User: A lone tryptophan sits among other aromatic residues in the site on this target, a NIPSNAP domain-containing protein from Actinomycetes.

Target sequence: MITCVVEYVIDPSKIDAFERFGRRWIELVNRHGGTHHGYFLPAEGASDKALALFSFPSLAAYEEYRALFGVHPDFVEADRIRDESGCVLRYERTFMRPLLPEPPDEG

Starting minibinder: GRKITEEEFIVLGAAFRKAVKAIGDEEAVLNEVRAELRKEFGEEETEAIIERLRVALERNRRSPH

Computed backbone of the complex, before any changes:
């Protein structure tokens, strides 16, 4: 399993557009072979930092999902939310190996 | 002539992106795709599909996800 971590610098005046963008990408990841762990938005401290985490079973599974960008209409439309609003000023993407808590005792 | 469907374009576009990534030469891959498309589509539709692939790849490269 591999986790993609996206660190955003956002325009705080466009937080509503960033939320719409995030909701669409949660759906896209979940429908296209991934598990989205959520967007994390400014609360206290910095007003312009956000984080998204999502995982795929493998880099090969991630590449199948990635191949749809710019091609599948739902991905094109989600990108338009970002592009038209200017809500994302910059981002950094890192792939990490997850170390997750043990599941409950179910065998 | 015949027009490409949305479903066909999604399959083609995903395969195109994978091929460009593997080979590292967008124009070489486009030339091979053009040759294959000409077997089934008219000249005008073939060139329209090629342009859609260029736009799709550029959008793909810009996305953070």

How do the two meet?

Expert: Every structure and binding outcome here is a computed prediction, not a measurement. The binder's first helix lies along the target from Glu63 to Pro73, its third helix meets target Arg66 and Phe69 to Val71, and its tail reaches that tryptophan, target Trp25. Each design makes substitutions in the reference, the best binder so far, and is compared with it.

User: Categorise alanine in place of Pro64: affinity-enhancing, affinity-reducing or affinity-neutral.

Expert: Affinity-enhancing, by prediction, so this becomes the reference. This tail position keeps its contact with target Tyr91 and adds target Arg82. Its neighbours gain hydrogen bonds to target Tyr65, Arg82 and Tyr91, while losing those to target Tyr8 and Arg66. Removing proline's ring may free the backbone to settle differently.

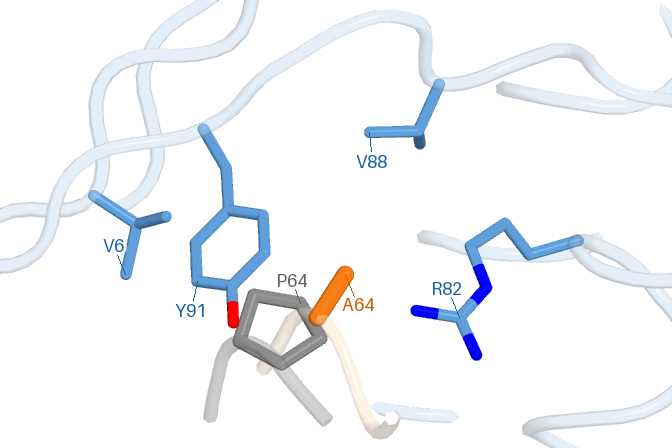
Alanine (orange) in place of Pro64 (gray), with target Val6, Arg82, Val88 and Tyr91 in blue. In every panel, a dashed line is a polar contact in that particular model; the text counts only contacts that most of the models share.

User: How does tryptophan in place of Ala14 look for binding?

Expert: Poor; predicted binding deteriorates. In the first helix, alanine rests against target Ala67. Tryptophan also reaches target Glu64 and Leu68, but binder Arg17 stops packing against target Arg66. The bulky ring may disturb a close fit between helices.

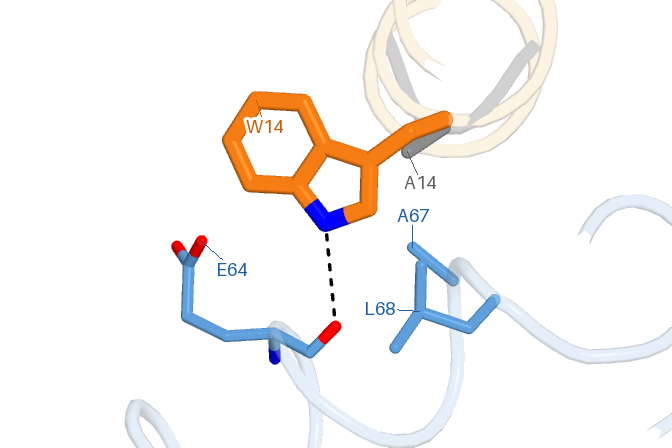
Tryptophan in place of Ala14, with target Glu64, Ala67 and Leu68.

User: Does binding get worse or better with leucine in place of Ile10?

Expert: Worse, the prediction says. Both side chains reach from the first helix to target Val71 and His72, but leucine misses target Pro73. Since the two are equal in size, the position of the branch probably matters.

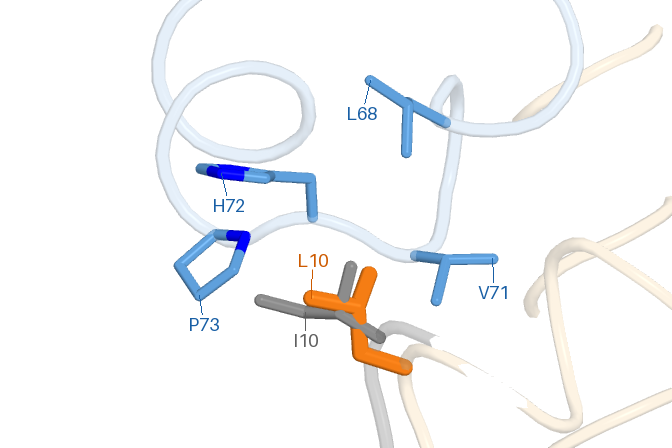
Leucine in place of Ile10, with target Val71, His72 and Pro73.

User: Categorise glutamine in place of Glu6 together with histidine in place of Ser63.

Expert: Strongly affinity-reducing in the prediction, with no reliable placement of the binder. In the reference, Glu6 touches target Pro73, while Ser63 lies against target Phe69 and hydrogen-bonds to target Asp79. Without new contacts to inspect, neither substitution can be singled out.

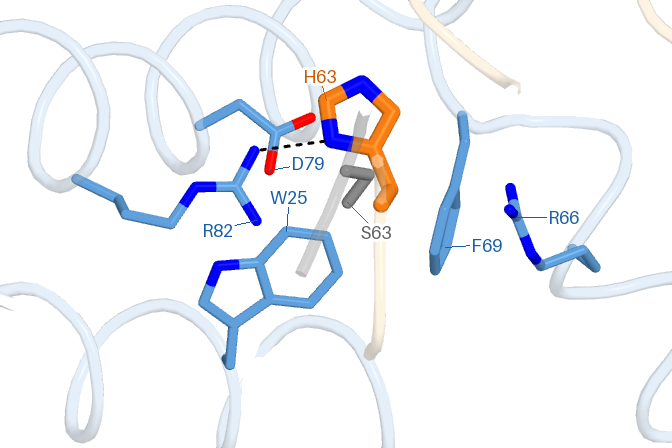
Histidine in place of Ser63, with target Trp25, Phe69 and Asp79.

User: How do isoleucine in place of Phe9 and aspartate in place of Lys21 look?

Expert: Very poor; predicted binding falls sharply, and the bound arrangement is uncertain. From the first helix, Phe9 covers target Val71 and Lys21 grazes target Glu63. Losing the ring or bringing two acids together could each be costly.

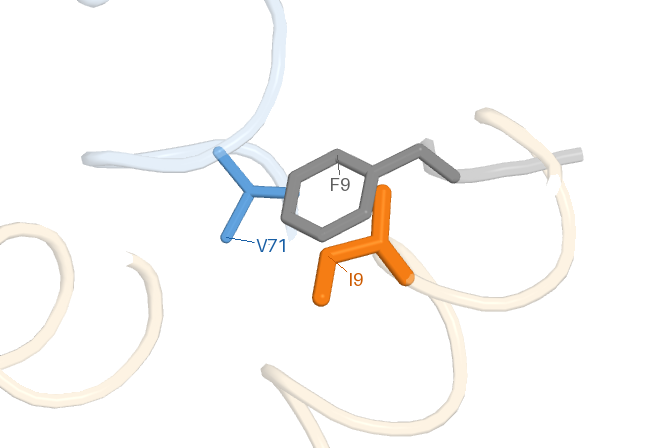
Isoleucine in place of Phe9, with target Val71.

User: Is binding worse or better with arginine in place of Lys18 and glutamine in place of Arg62?

Expert: It is expected to be worse. Lys18, in the first helix, forms a salt bridge with target Glu64, whereas arginine only brushes target Ala67. At the third helix's end, glutamine preserves the backbone hydrogen bond to target Arg82. The lost bridge is a plausible cause, though not an isolated one.

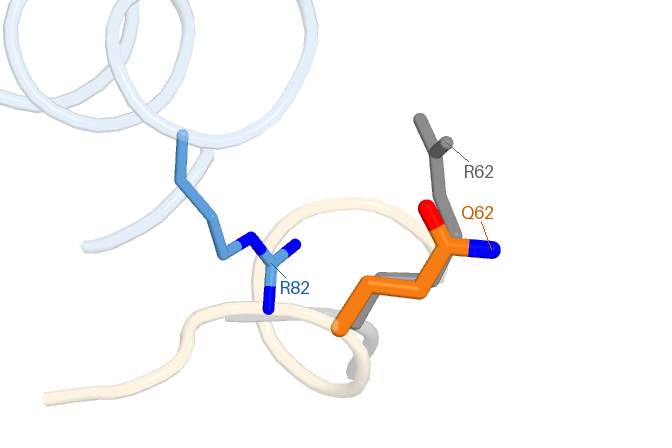
Glutamine in place of Arg62, with target Arg82.

User: Which category fits glutamate in place of Asn60 plus leucine in place of Ala64?

Expert: Strongly affinity-reducing, as modelled, and no dependable complex emerges. Asn60, in the third helix, hydrogen-bonds to the backbone of target Arg66 and Phe69. Glutamate's side chain cannot donate such bonds, and leucine might fit awkwardly where alanine meets target Arg82 and Tyr91.

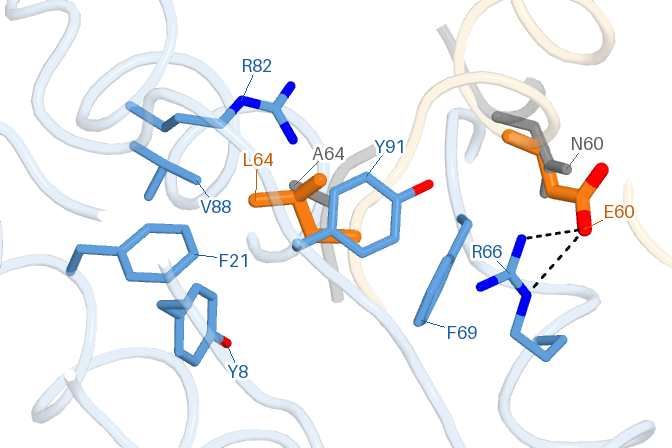
Glutamate in place of Asn60 and leucine in place of Ala64, with target Arg66, Phe69, Arg82 and Tyr91.

User: How does methionine in place of Ala64 look?

Expert: Unremarkable, with predicted binding about unchanged, so alanine stays. Methionine only skims target Tyr91 and Arg93, and neighbouring hydrogen bonds to target Arg82 and Tyr65 disappear. The contacts do not explain why this costs so little.

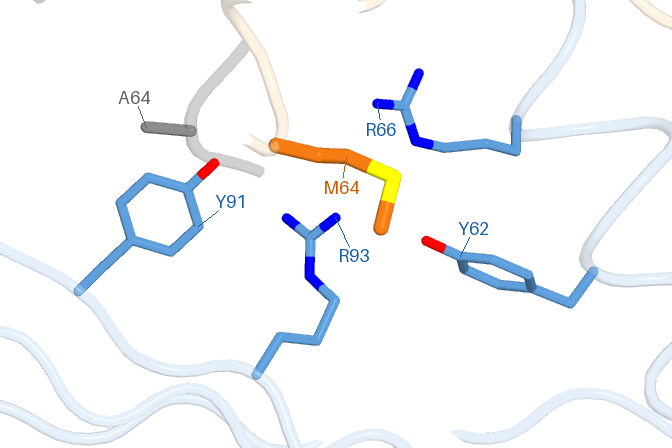
Methionine in place of Ala64, the old binder laid onto the new pose, with target Tyr91 and Arg93.

User: Does binding get worse or better with methionine in place of Ser63 and glutamine in place of His65?

Expert: Better, by prediction, and both enter the reference. Met63 gives up serine's hydrogen bond to target Asp79 but nestles against target Trp25, Phe69 and Phe75, an aromatic patch that should suit a flexible, nonpolar chain. Gln65 retains histidine's packing against target Trp25, Phe54 and Phe69. Its side chain hydrogen-bonds to target Tyr62 and Tyr65, and its backbone to target Tyr8 and Tyr39. Either substitution could contribute.

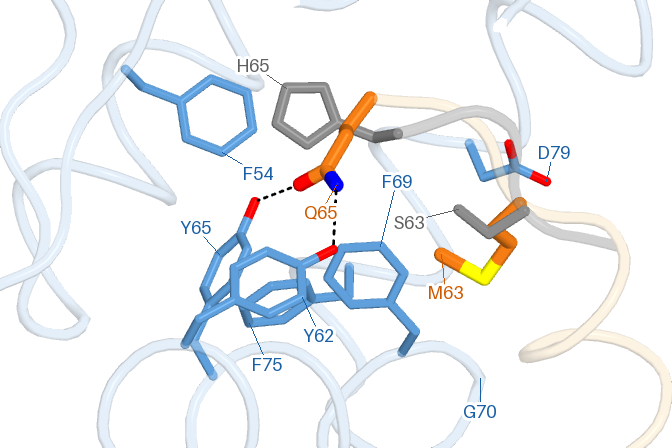
Methionine in place of Ser63 and glutamine in place of His65, with target Phe54, Tyr62, Tyr65, Phe69 and Phe75.

User: Categorise tyrosines in place of both Arg17 and Glu45.

Expert: Affinity-enhancing, as computed, giving a new reference. In the first helix, Tyr17 replaces a salt bridge to target Glu63 with a hydrogen bond and still lies against target Arg66 and Ala67. That removes a positive charge beside the target's arginine, probably easing repulsion. Binder position 45, in the third helix, has no lasting target contact either way, though an indirect contribution is possible.

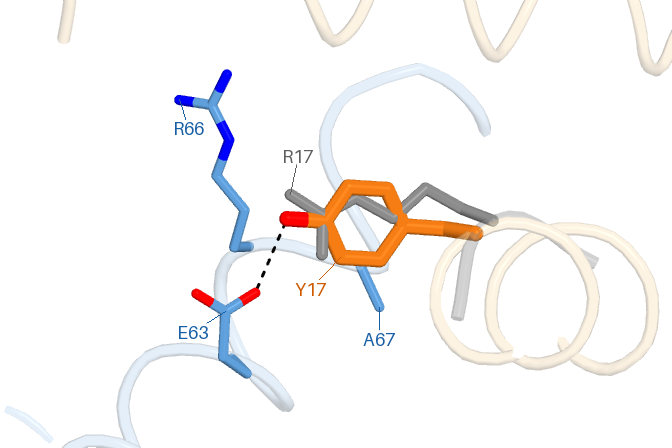
Tyrosine in place of Arg17, with target Glu63, Arg66 and Ala67.

User: How do histidine in place of Tyr17 and phenylalanine in place of Ala56 look?

Expert: Very poor; modelled binding deteriorates greatly. His17 loses the hydrogen bond to target Glu63. In the third helix, Phe56 spreads over target Phe69 to Val71, where alanine meets only target Gly70, and binder Ala14 and Arg59 lose packing contacts. The shorter histidine, the bulkier phenylalanine or both may be responsible.

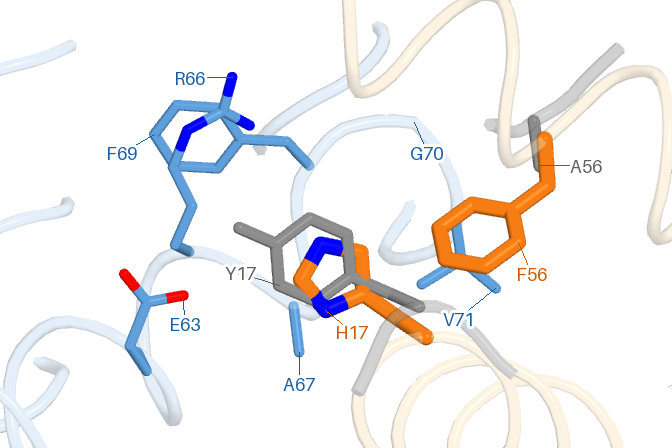
Histidine in place of Tyr17 and phenylalanine in place of Ala56, with target Glu63, Arg66, Phe69 and Gly70.

User: Is binding worse or better with phenylalanine in place of Ile10 and aspartate in place of Tyr17?

Expert: Far worse in the prediction, which cannot place the binder with confidence. Phenylalanine may crowd isoleucine's spot on target Val71 and His72, while aspartate would offer target Glu63 a like charge instead of a hydrogen bond.

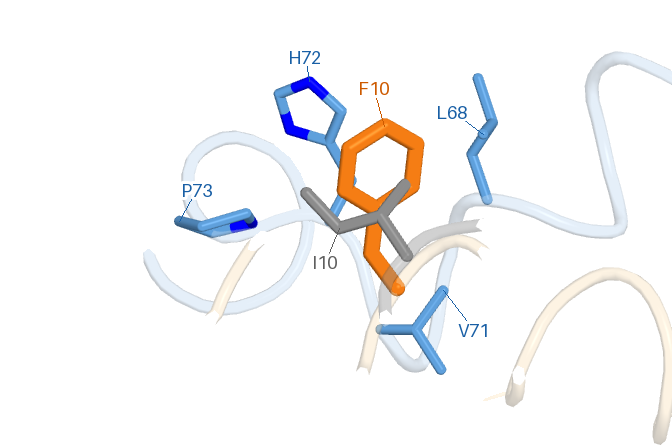
Phenylalanine in place of Ile10, with target Leu68, Val71 and His72.

User: Categorise histidine in place of Gln65.

Expert: Affinity-reducing, by prediction. Histidine still sits against target Trp25, Phe54 and Phe69 and makes several hydrogen bonds, but packing against target Tyr65 goes, and binder Met63 loses target Phe75. This single reversal shows that glutamine itself helps here, perhaps by letting the whole tail fit more closely.

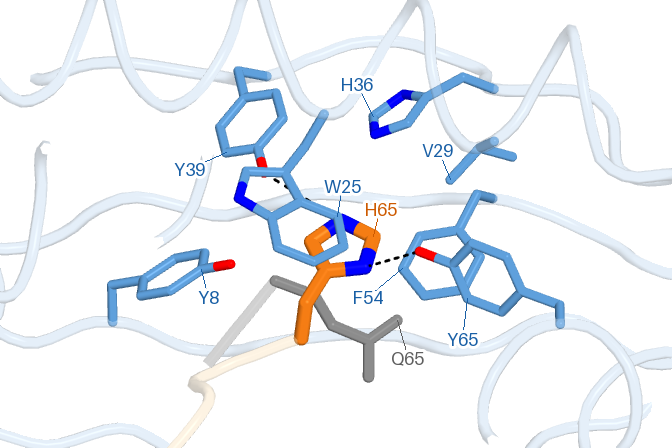
Histidine in place of Gln65, with target Trp25, Tyr39, Phe54 and Tyr65.

User: How do lysines in place of both Tyr17 and Arg62 look?

Expert: Very poor; computed binding drops steeply. Lys17 leaves target Glu63 for the backbone of target Arg66, Ala67 and Phe69, while binder Asn60 loses hydrogen bonds to target Arg66. Lys62 makes a backbone hydrogen bond to target Arg82, which arginine only grazes. Lys17 may be competing with Asn60, but the paired substitutions leave that open.

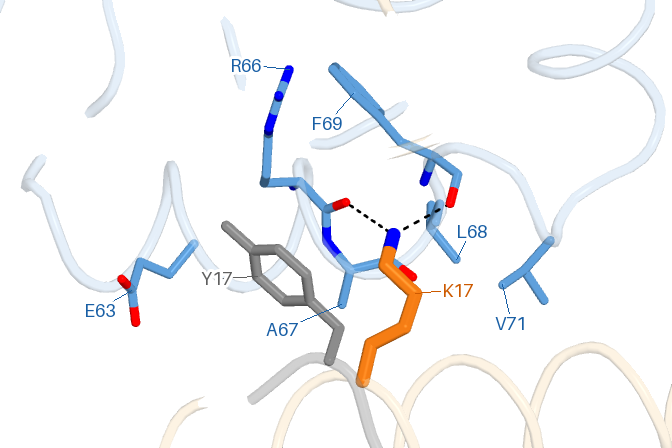
Lysine in place of Tyr17, with target Glu63, Arg66, Ala67 and Phe69.

User: Does binding get worse or better with tyrosine in place of Ala14 and glutamate in place of Asn60?

Expert: Much worse, as predicted, with no trustworthy bound structure. Tyrosine adds bulk where alanine meets target Ala67, and glutamate removes the amide that bonds to target Arg66. Both echo earlier setbacks, although glutamate is not seen on its own in either design.

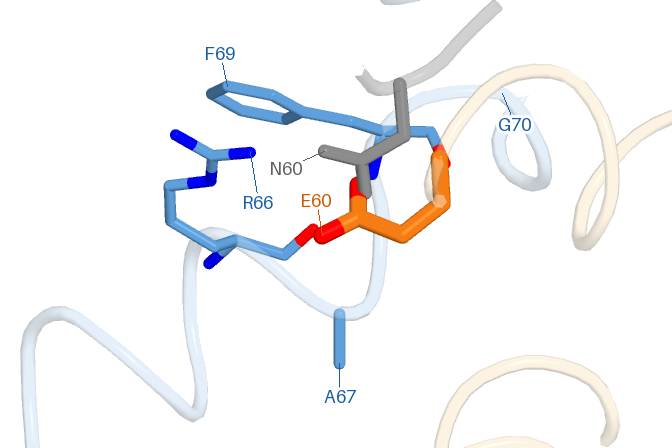
Glutamate in place of Asn60, with target Arg66, Ala67 and Phe69.

User: Categorise valine in place of Ile10 with tryptophan in place of Ala64.

Expert: Affinity-reducing, as modelled. Valine keeps the contacts with target Val71 and His72, and tryptophan adds a hydrogen bond to target Tyr91. However, binder Tyr17 loses its bond to target Glu63, and binder Ala56 and Asn60 lose packing, suggesting a shift across the interface.

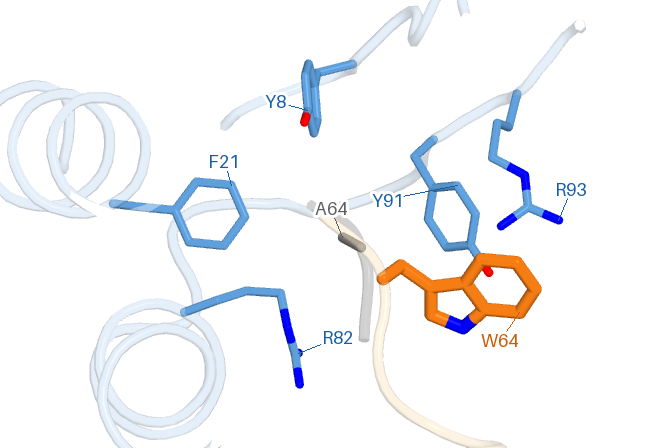
Tryptophan in place of Ala64, with target Arg82, Tyr91 and Arg93.

User: How do isoleucine in place of Glu6 and asparagine in place of Lys21 look?

Expert: Unremarkable; predicted binding is about the same, and the reference stands. Glu6 hardly reaches target Pro73, and isoleucine finds no stable partner. Asparagine trades lysine's salt bridge with target Glu63 for a hydrogen bond, which may be an adequate replacement.

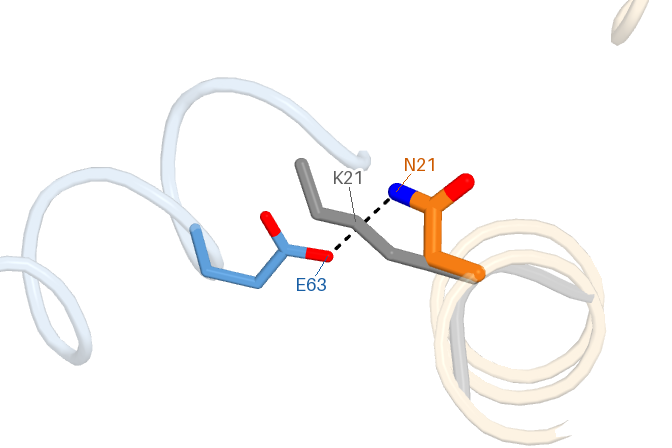
Asparagine in place of Lys21, with target Glu63.

User: Which design is best overall?

Expert: The one carrying Tyr17, Tyr45, Met63, Ala64 and Gln65. It is predicted to bind far better than the starting binder, with a confidently modelled interface.

Its sequence: GRKITEEEFIVLGAAFYKAVKAIGDEEAVLNEVRAELRKEFGEEYTEAIIERLRVALERNRRMAQ

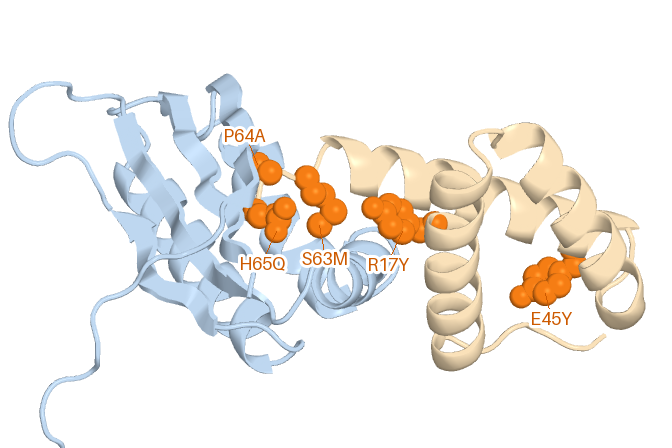
The final complex, with the target pale blue, the binder pale orange and side chains that differ from the start as orange spheres.

User: What does this target want from a binder?

Expert: The predictions favor a tail that fits the aromatic cluster around target Trp25: nonpolar methionine at binder position 63, alanine rather than proline at 64, and glutamine at 65 to hydrogen-bond with the target's tyrosines. In the third helix, they favor keeping Asn60's amide against target Arg66.

Along the first helix, they favor hydrophobic Phe9 and Ile10 over target Val71, small Ala14 against target Ala67, uncharged Tyr17 bonding to target Glu63, and Lys18 pairing with target Glu64. Binder positions 6 and 21 appear to allow some variation.

They disfavor leucine at binder position 10, tryptophan at 14 and histidine at 65. Paired substitutions also warn, less directly, against acids at 17, 21 or 60, histidine or lysine at 17, and large rings at 56 or 64. Extra contacts from a bigger side chain often come at the expense of contacts elsewhere.